# Side-chain replacements in a minibinder against YjbR

The starting design is a 71-residue, four-helix minibinder that lays its first helix across a YjbR protein from Actinomycetota, at a site made mostly of strands and loops. All structures and binding outcomes here are computed, and none has been checked by experiment.

Target sequence: MAVPIADFLAIIERLPGASGTDSERWTTFRVGGRTFGYLWPATSTVGLKQTIAEQLALVAERPDVFEIQFTAGAFGWVVVYLDGIERDELVELTFEAWRLTAPEDLVQRQGDRLPFPDRPREQGGQAGRTDWAVRNTSPGS

Starting binder sequence: GPPPTDEELDEEQEDINKALFSSEDGTIEKFLELLKVIKAKYGDGGPADYVLKSYRANPEAFSAAFERMTQ

The two are predicted to dock like this:
Amino acid sequence: MAVPIADFLAIIERLPGASGTDSERWTTFRVGGRTFGYLWPATSTVGLKQTIAEQLALVAERPDVFEIQFTAGAFGWVVVYLDGIERDELVELTFEAWRLTAPEDLVQRQGDRLPFPDRPREQGGQAGRTDWAVRNTSPGS
Amino acid sequence: GPPPTDEELDEEQEDINKALFSSEDGTIEKFLELLKVIKAKYGDGGPADYVLKSYRANPEAFSAAFERMTQ
Repeated sequence: MAVPIADFLAIIERLPGASGTDSERWTTFRVGGRTFGYLWPATSTVGLKQTIAEQLALVAERPDVFEIQFTAGAFGWVVVYLDGIERDELVELTFEAWRLTAPEDLVQRQGDRLPFPDRPREQGGQAGRTDWAVRNTSPGS
Repeated sequence: GPPPTDEELDEEQEDINKALFSSEDGTIEKFLELLKVIKAKYGDGGPADYVLKSYRANPEAFSAAFERMTQ
């Protein structure tokens, strides 16, 4: 099932020290002043730093979901299609990108805890509506 | 010269992203021209140098990736 952009952003918010810088067509995510992720809203894709071994394995097994980020392929970057990935897998890959990049003290404090968004959900309800933030926003001109 | 710092590599990648999305009418030819400027700014062995080498190695695969990311 597709993962909405808002769900990806919720994962980022669980990562210690992570911040985003918005540009017109992408957002750059950093921790400790170093880049670990990108978001491209127009194509519903993200870029995540991985080891080269993991980059190659992901692309080989599921080329419809993962591709080498052609602007940074020699540095382990993978493009992930949000329309084709499972949410739990996205959490794991985003955590790995953060772990590879973050200062060691932050990584040690986090340990192996995955950054699943912890929210009191409407159980069995329509969680994907994201009624709170999206409904309060009006389009600009 | 000395190898680039992690911060310099991140800055180079940001410049590449700006070049990639410089306009909706951006062409691969304009992108390649901007990559040469970025490579001159940051030197050999970095991301821009890699991207230019990737184009030379397989222009068709490179062009397809460019279209996927900019469409």

Along helix 1, binder D6, D10 and E14 face target R34, T35 and R30, while binder N17, K18 and F21 gather around target W26. Helix 3 lies against the target loop from T71 to F75. Helices 2 and 4 surround target F70, and binder R68 pairs with target E67. Each variant is compared with the incumbent, the best design so far.

## 1. N to Q at position 17

Replacing N with Q at position 17 makes the modelled interaction much stronger. On helix 1, asparagine touches only target W26, whereas glutamine also reaches Y38 and W40. The extra methylene probably lets the same amide settle further into this aromatic patch. This variant becomes the incumbent.

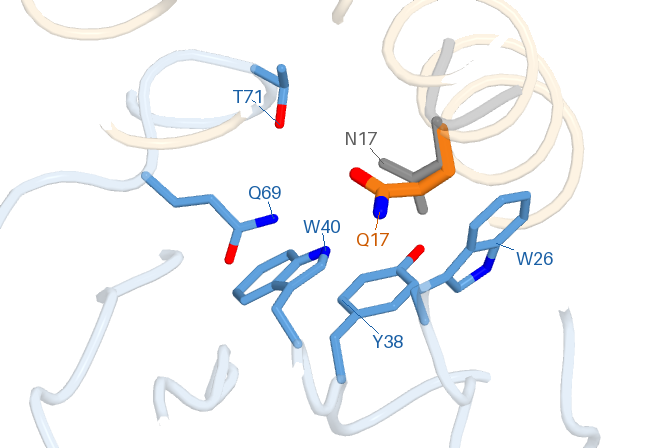
N to Q at position 17, with the old side chain gray, the new one orange, and target W26, Y38, W40, Q69 and T71 blue. Each close-up shows one of several predicted models, with close polar atoms joined by dashes; only those that persist from model to model count as bonds in the text.

## 2. K to R at position 18

K to R at position 18 leaves predicted binding about the same. Either helix 1 side chain rests against target W26, suggesting that a guanidinium offers the ring little beyond what lysine supplies. Lysine stays.

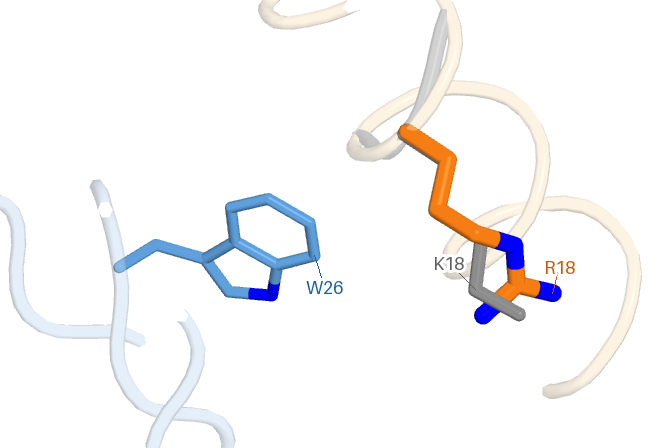
K to R at position 18, beside target W26.

## 3. G to M at position 26

The variant with G to M at position 26 outperforms the incumbent in silico. Neither residue in this binder loop keeps a steady hold on the target. Elsewhere, binder V51 gains contact with target F70 and binder D10 loses its packing against target R34, but these shifts do not clearly explain the gain. Methionine is carried forward.

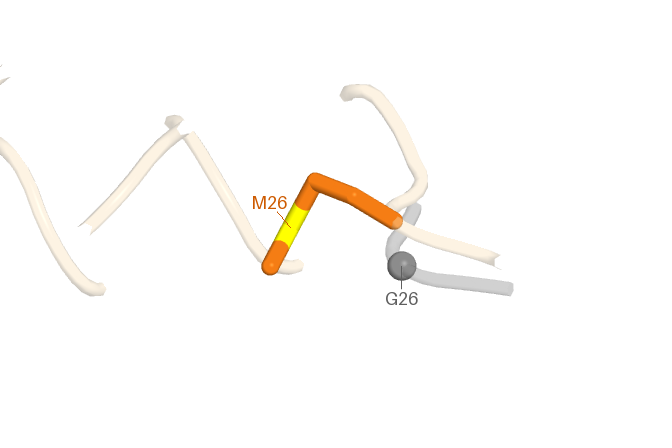
G to M at position 26, with no target residue near enough to draw.

## 4. D to H at position 10

D to H at position 10 is predicted to impair binding severely. Histidine keeps this helix 1 site's hydrogen bond to the target T35 backbone but loses the salt bridge to target R34, as expected for a mostly neutral ring. Binder E14 also trades hydrogen bonds with target W26 and T28 for bonding to T35. The charge seems to help seat the helix, and aspartate stays.

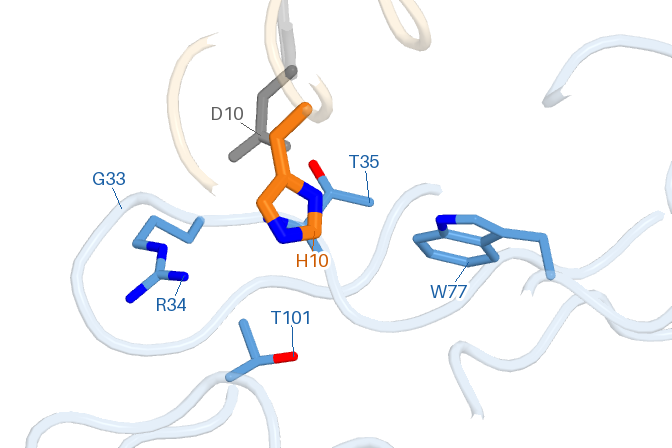
D to H at position 10, near target G33, R34, T35 and W77.

## 5. S to K at position 23

With S to K at position 23, the modelled interaction is essentially unchanged. This loop residue hydrogen-bonds to target R25 through its backbone, which either amino acid can provide. The incumbent stands.

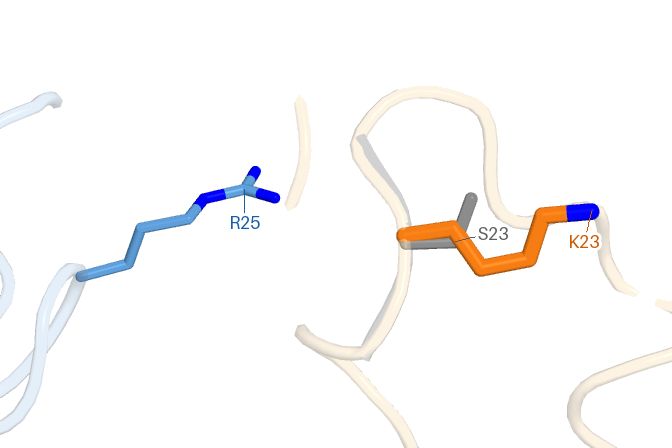
S to K at position 23, beside target R25.

## 6. Q to V at position 17

The variant carrying Q to V at position 17 is predicted to bind far worse. Valine still meets target W26 and Y38 but, like the original asparagine, falls short of W40. Reach appears to matter more than hydrophobicity here, and a beta-branched residue may also suit the helix poorly. Glutamine is retained.

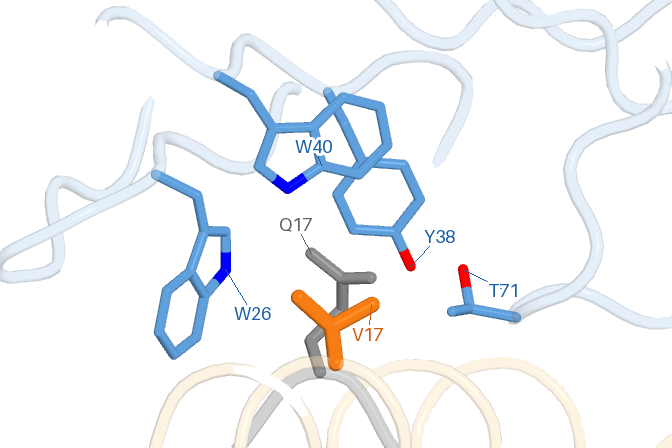
Q to V at position 17, with target W26, Y38, W40 and T71.

## 7. A to W at position 65

A to W at position 65 underperforms by a wide margin in silico. Alanine on helix 4 sits against target F70. Tryptophan extends to target T71 too, but binder L20 and F31 lose their contact with F70. Despite new contacts elsewhere, the indole probably disrupts the pocket around that ring. Alanine stays.

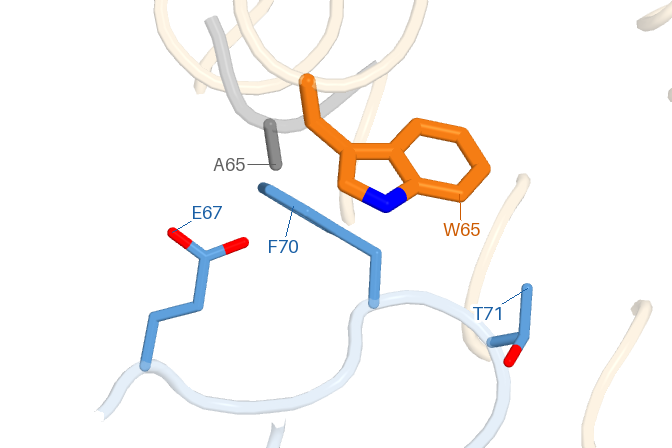
A to W at position 65, with target E67, F70 and T71.

## 8. P to H at position 47

Replacing P with H at position 47 is predicted to improve binding. On helix 3, histidine keeps proline's contact with target F75 and adds A72, while binder Q13 switches its hydrogen bond from target W77 to Q69. The imidazole may cover the target loop better, or removing proline may relax the helix. This variant is the new incumbent.

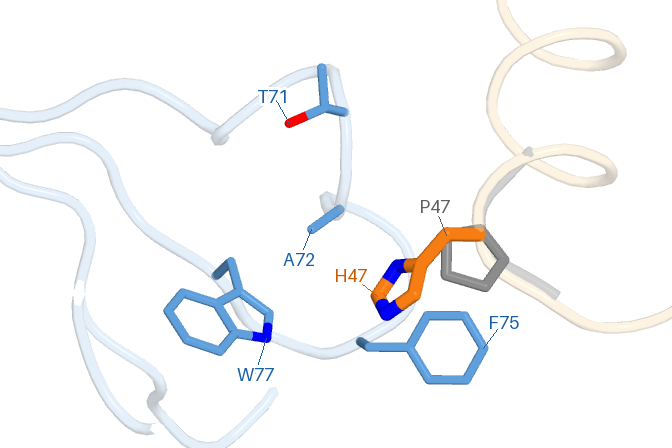
P to H at position 47, with target T71, A72, F75 and W77.

## 9. Q to W at position 13

The modelled interaction gets much weaker with Q to W at position 13. From helix 1, glutamine lies against target Y38 and W77 and hydrogen-bonds to Q69. Tryptophan keeps Y38 but exchanges the others for target W26. A rigid indole is probably too bulky for a site that suits a slender polar chain, and it is not kept.

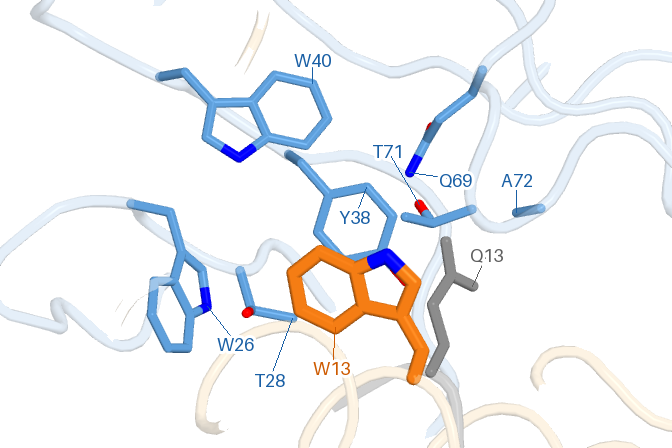
Q to W at position 13, among target W26, Y38, W40, Q69 and T71.

## 10. I to M at position 16

I to M at position 16 performs on a par with the incumbent in silico. Both helix 1 residues touch target T71, and the more flexible methionine finds no new partner. Isoleucine remains.

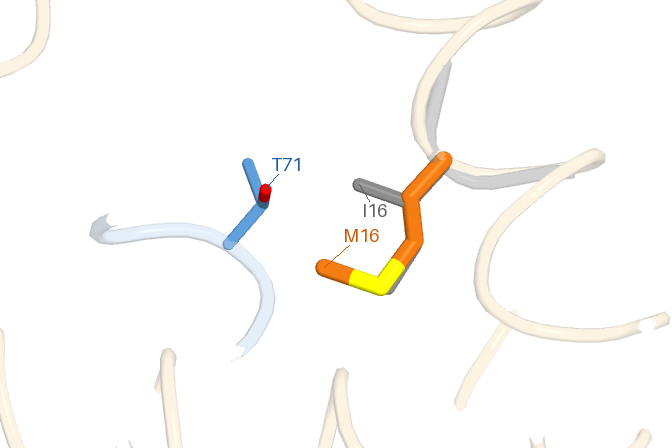
I to M at position 16, beside target T71.

## 11. F to L at position 66

Predicted binding holds steady with F to L at position 66. Leucine preserves this helix 4 contact with target F70, so an aromatic ring seems unnecessary. Binder Q17 loses touch with target W40, suggesting that this contact alone does not explain glutamine's advantage. The incumbent stands.

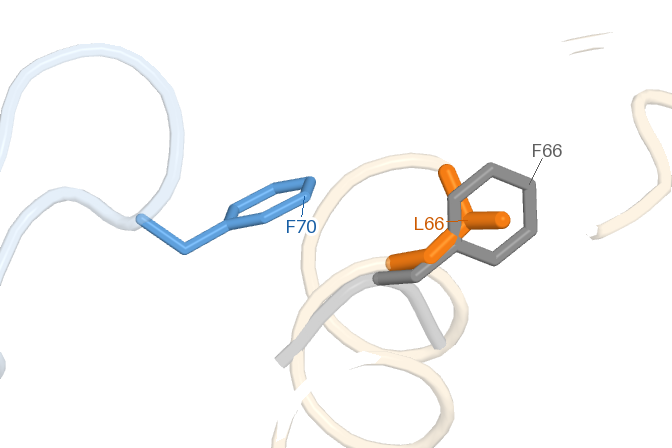
F to L at position 66, beside target F70.

## 12. R to Y at position 68

R to Y at position 68 sharply weakens the modelled interaction. Arginine on helix 4 forms a salt bridge with target E67. Uncharged tyrosine instead lies against target I68, and the binder docks differently. The charge pair plausibly helps fix the binder's orientation. Arginine is kept.

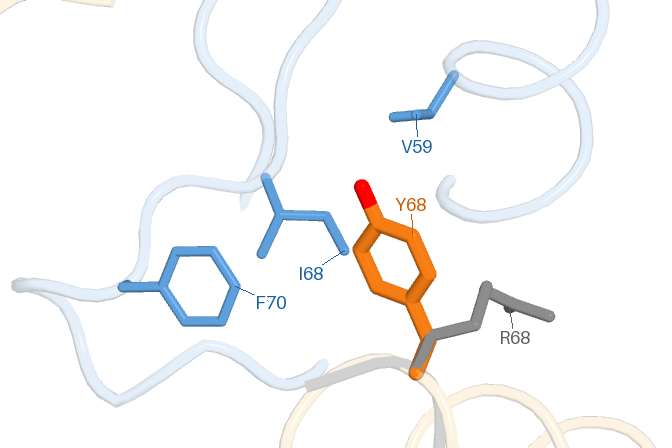
R to Y at position 68, with the old binder superposed on the new pose, near target V59, I68 and F70.

## 13. A to F at position 65

With A to F at position 65, the design is predicted to bind worse. Phenylalanine adds target Q69 and T71 to alanine's contact with F70, but binder F31, F66 and M69 all lose F70. As with tryptophan, a large ring seems to gain contacts at its neighbours' expense. Alanine again stays.

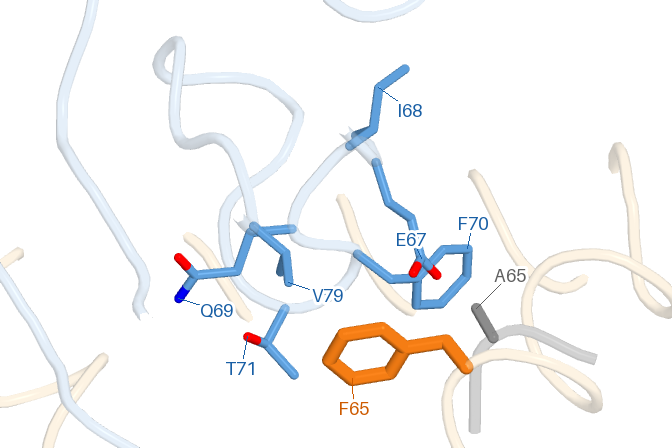
A to F at position 65, with target E67, Q69, F70 and T71.

## 14. E to D at position 14

E to D at position 14 makes little difference to predicted binding. The shorter acid on helix 1 gives up hydrogen bonds to target W26 and T28 but keeps the salt bridge to R30, so charge may matter more than length. Glutamate remains.

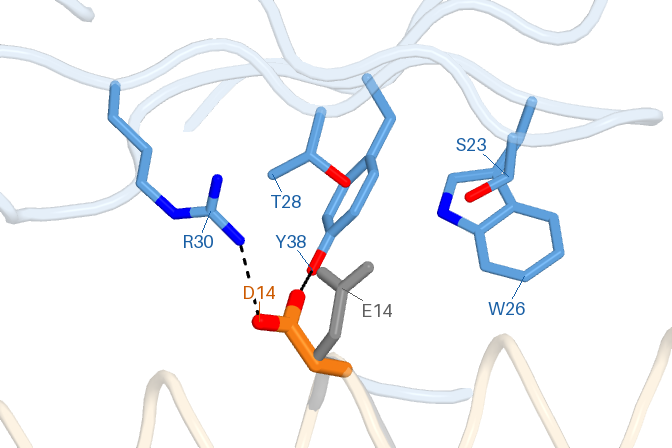
E to D at position 14, near target W26, T28 and R30.

## 15. Y to R at position 50

The variant with Y to R at position 50 roughly matches the incumbent in silico. Tyrosine on helix 3 touches target A74 and F75, and arginine only A74, so this contact with F75 looks dispensable. The replacement is not carried forward.

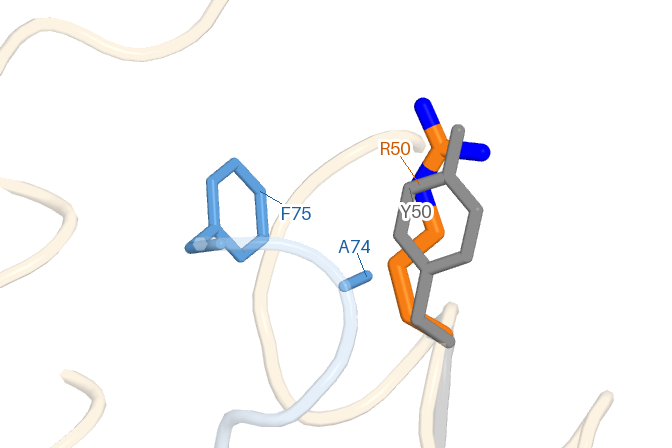
Y to R at position 50, with target A74 and F75.

## 16. E to A at position 24

Replacing E with A at position 24 has no appreciable effect on the modelled interaction. Both loop residues only graze target R25, so the acid apparently gains little from the nearby positive charge. Glutamate stays.

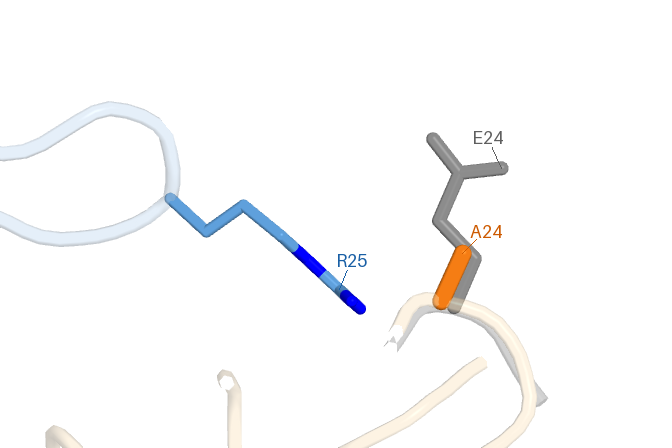
E to A at position 24, near target R25.

## 17. I to W at position 16

I to W at position 16 is predicted to impair binding. The contact with target T71 persists, and binder Q13 and E14 gain hydrogen bonds to target Y38, so the contacts do not explain the loss. Since methionine is tolerated, the indole's bulk may be responsible. Isoleucine is retained.

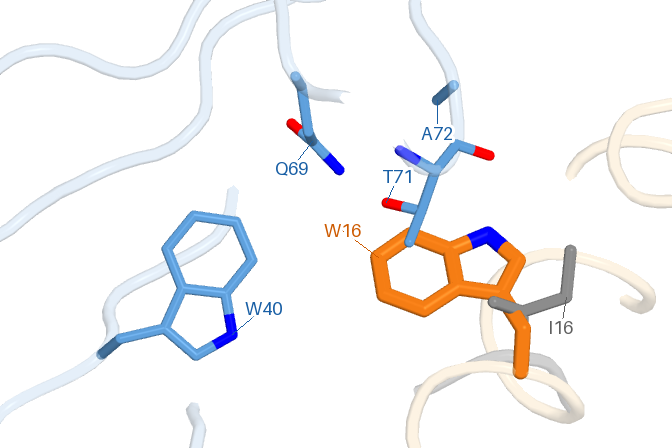
I to W at position 16, with target W40, Q69, T71 and A72.

## 18. L to M at position 20

With L to M at position 20, the design is predicted to bind about equally well. Leucine on helix 1 touches target F70, and methionine also reaches T71 without evident benefit. The incumbent stands.

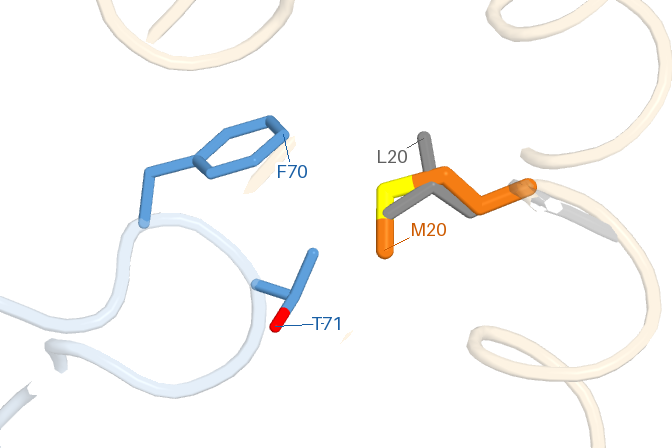
L to M at position 20, with target F70 and T71.

## 19. G to W at position 45

G to W at position 45 is neutral in silico. This loop site only brushes target F75 with either residue, so the added ring seems to find little to lie against. Glycine stays.

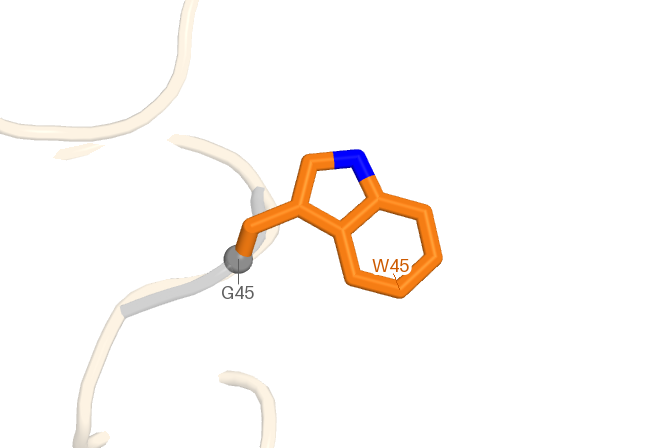
G to W at position 45, with no target residue near enough to draw.

## The best design and what the target favors

The best design combines N to Q at position 17, G to M at position 26 and P to H at position 47. It is predicted to bind far better than the start, with a confidently modelled interface.

Final binder sequence: GPPPTDEELDEEQEDIQKALFSSEDMTIEKFLELLKVIKAKYGDGGHADYVLKSYRANPEAFSAAFERMTQ

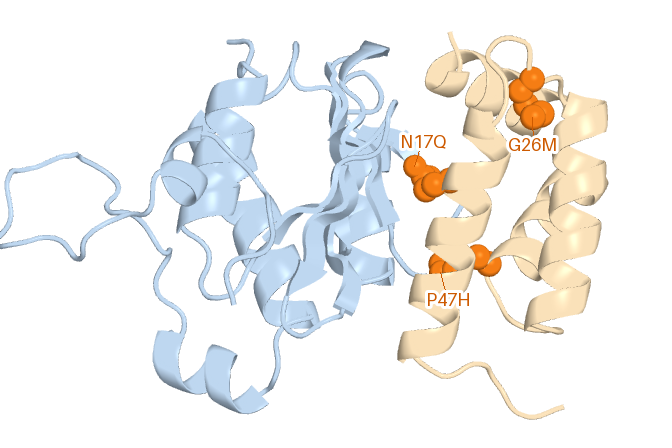
The whole final complex, with the target pale blue, the binder pale orange and side chains that differ from the start as orange spheres.

The predictions favor complementary charges: an acid at binder position 10 for target R34, arginine at 68 for target E67, and either acid at 14 for target R30. Against the target's aromatic patch of W26, Y38, W40 and W77, they favor slender glutamines at binder positions 13 and 17. Binder F21 also covers this patch, though no variant tests it.

Around target F70, the favored arrangement is a hydrophobic pocket of binder L20, F31, F62, F66 and M69, with a small alanine at 65 and some latitude at 20 and 66. Histidine is preferred to proline at binder position 47, beside target A72 and F75, and methionine to glycine at 26, for reasons that remain unclear.

The predictions disfavor removing the charge at binder position 10 or 68, shortening the side chain at 17, and placing large rings at 13, 16 or 65, even where those rings bring new contacts.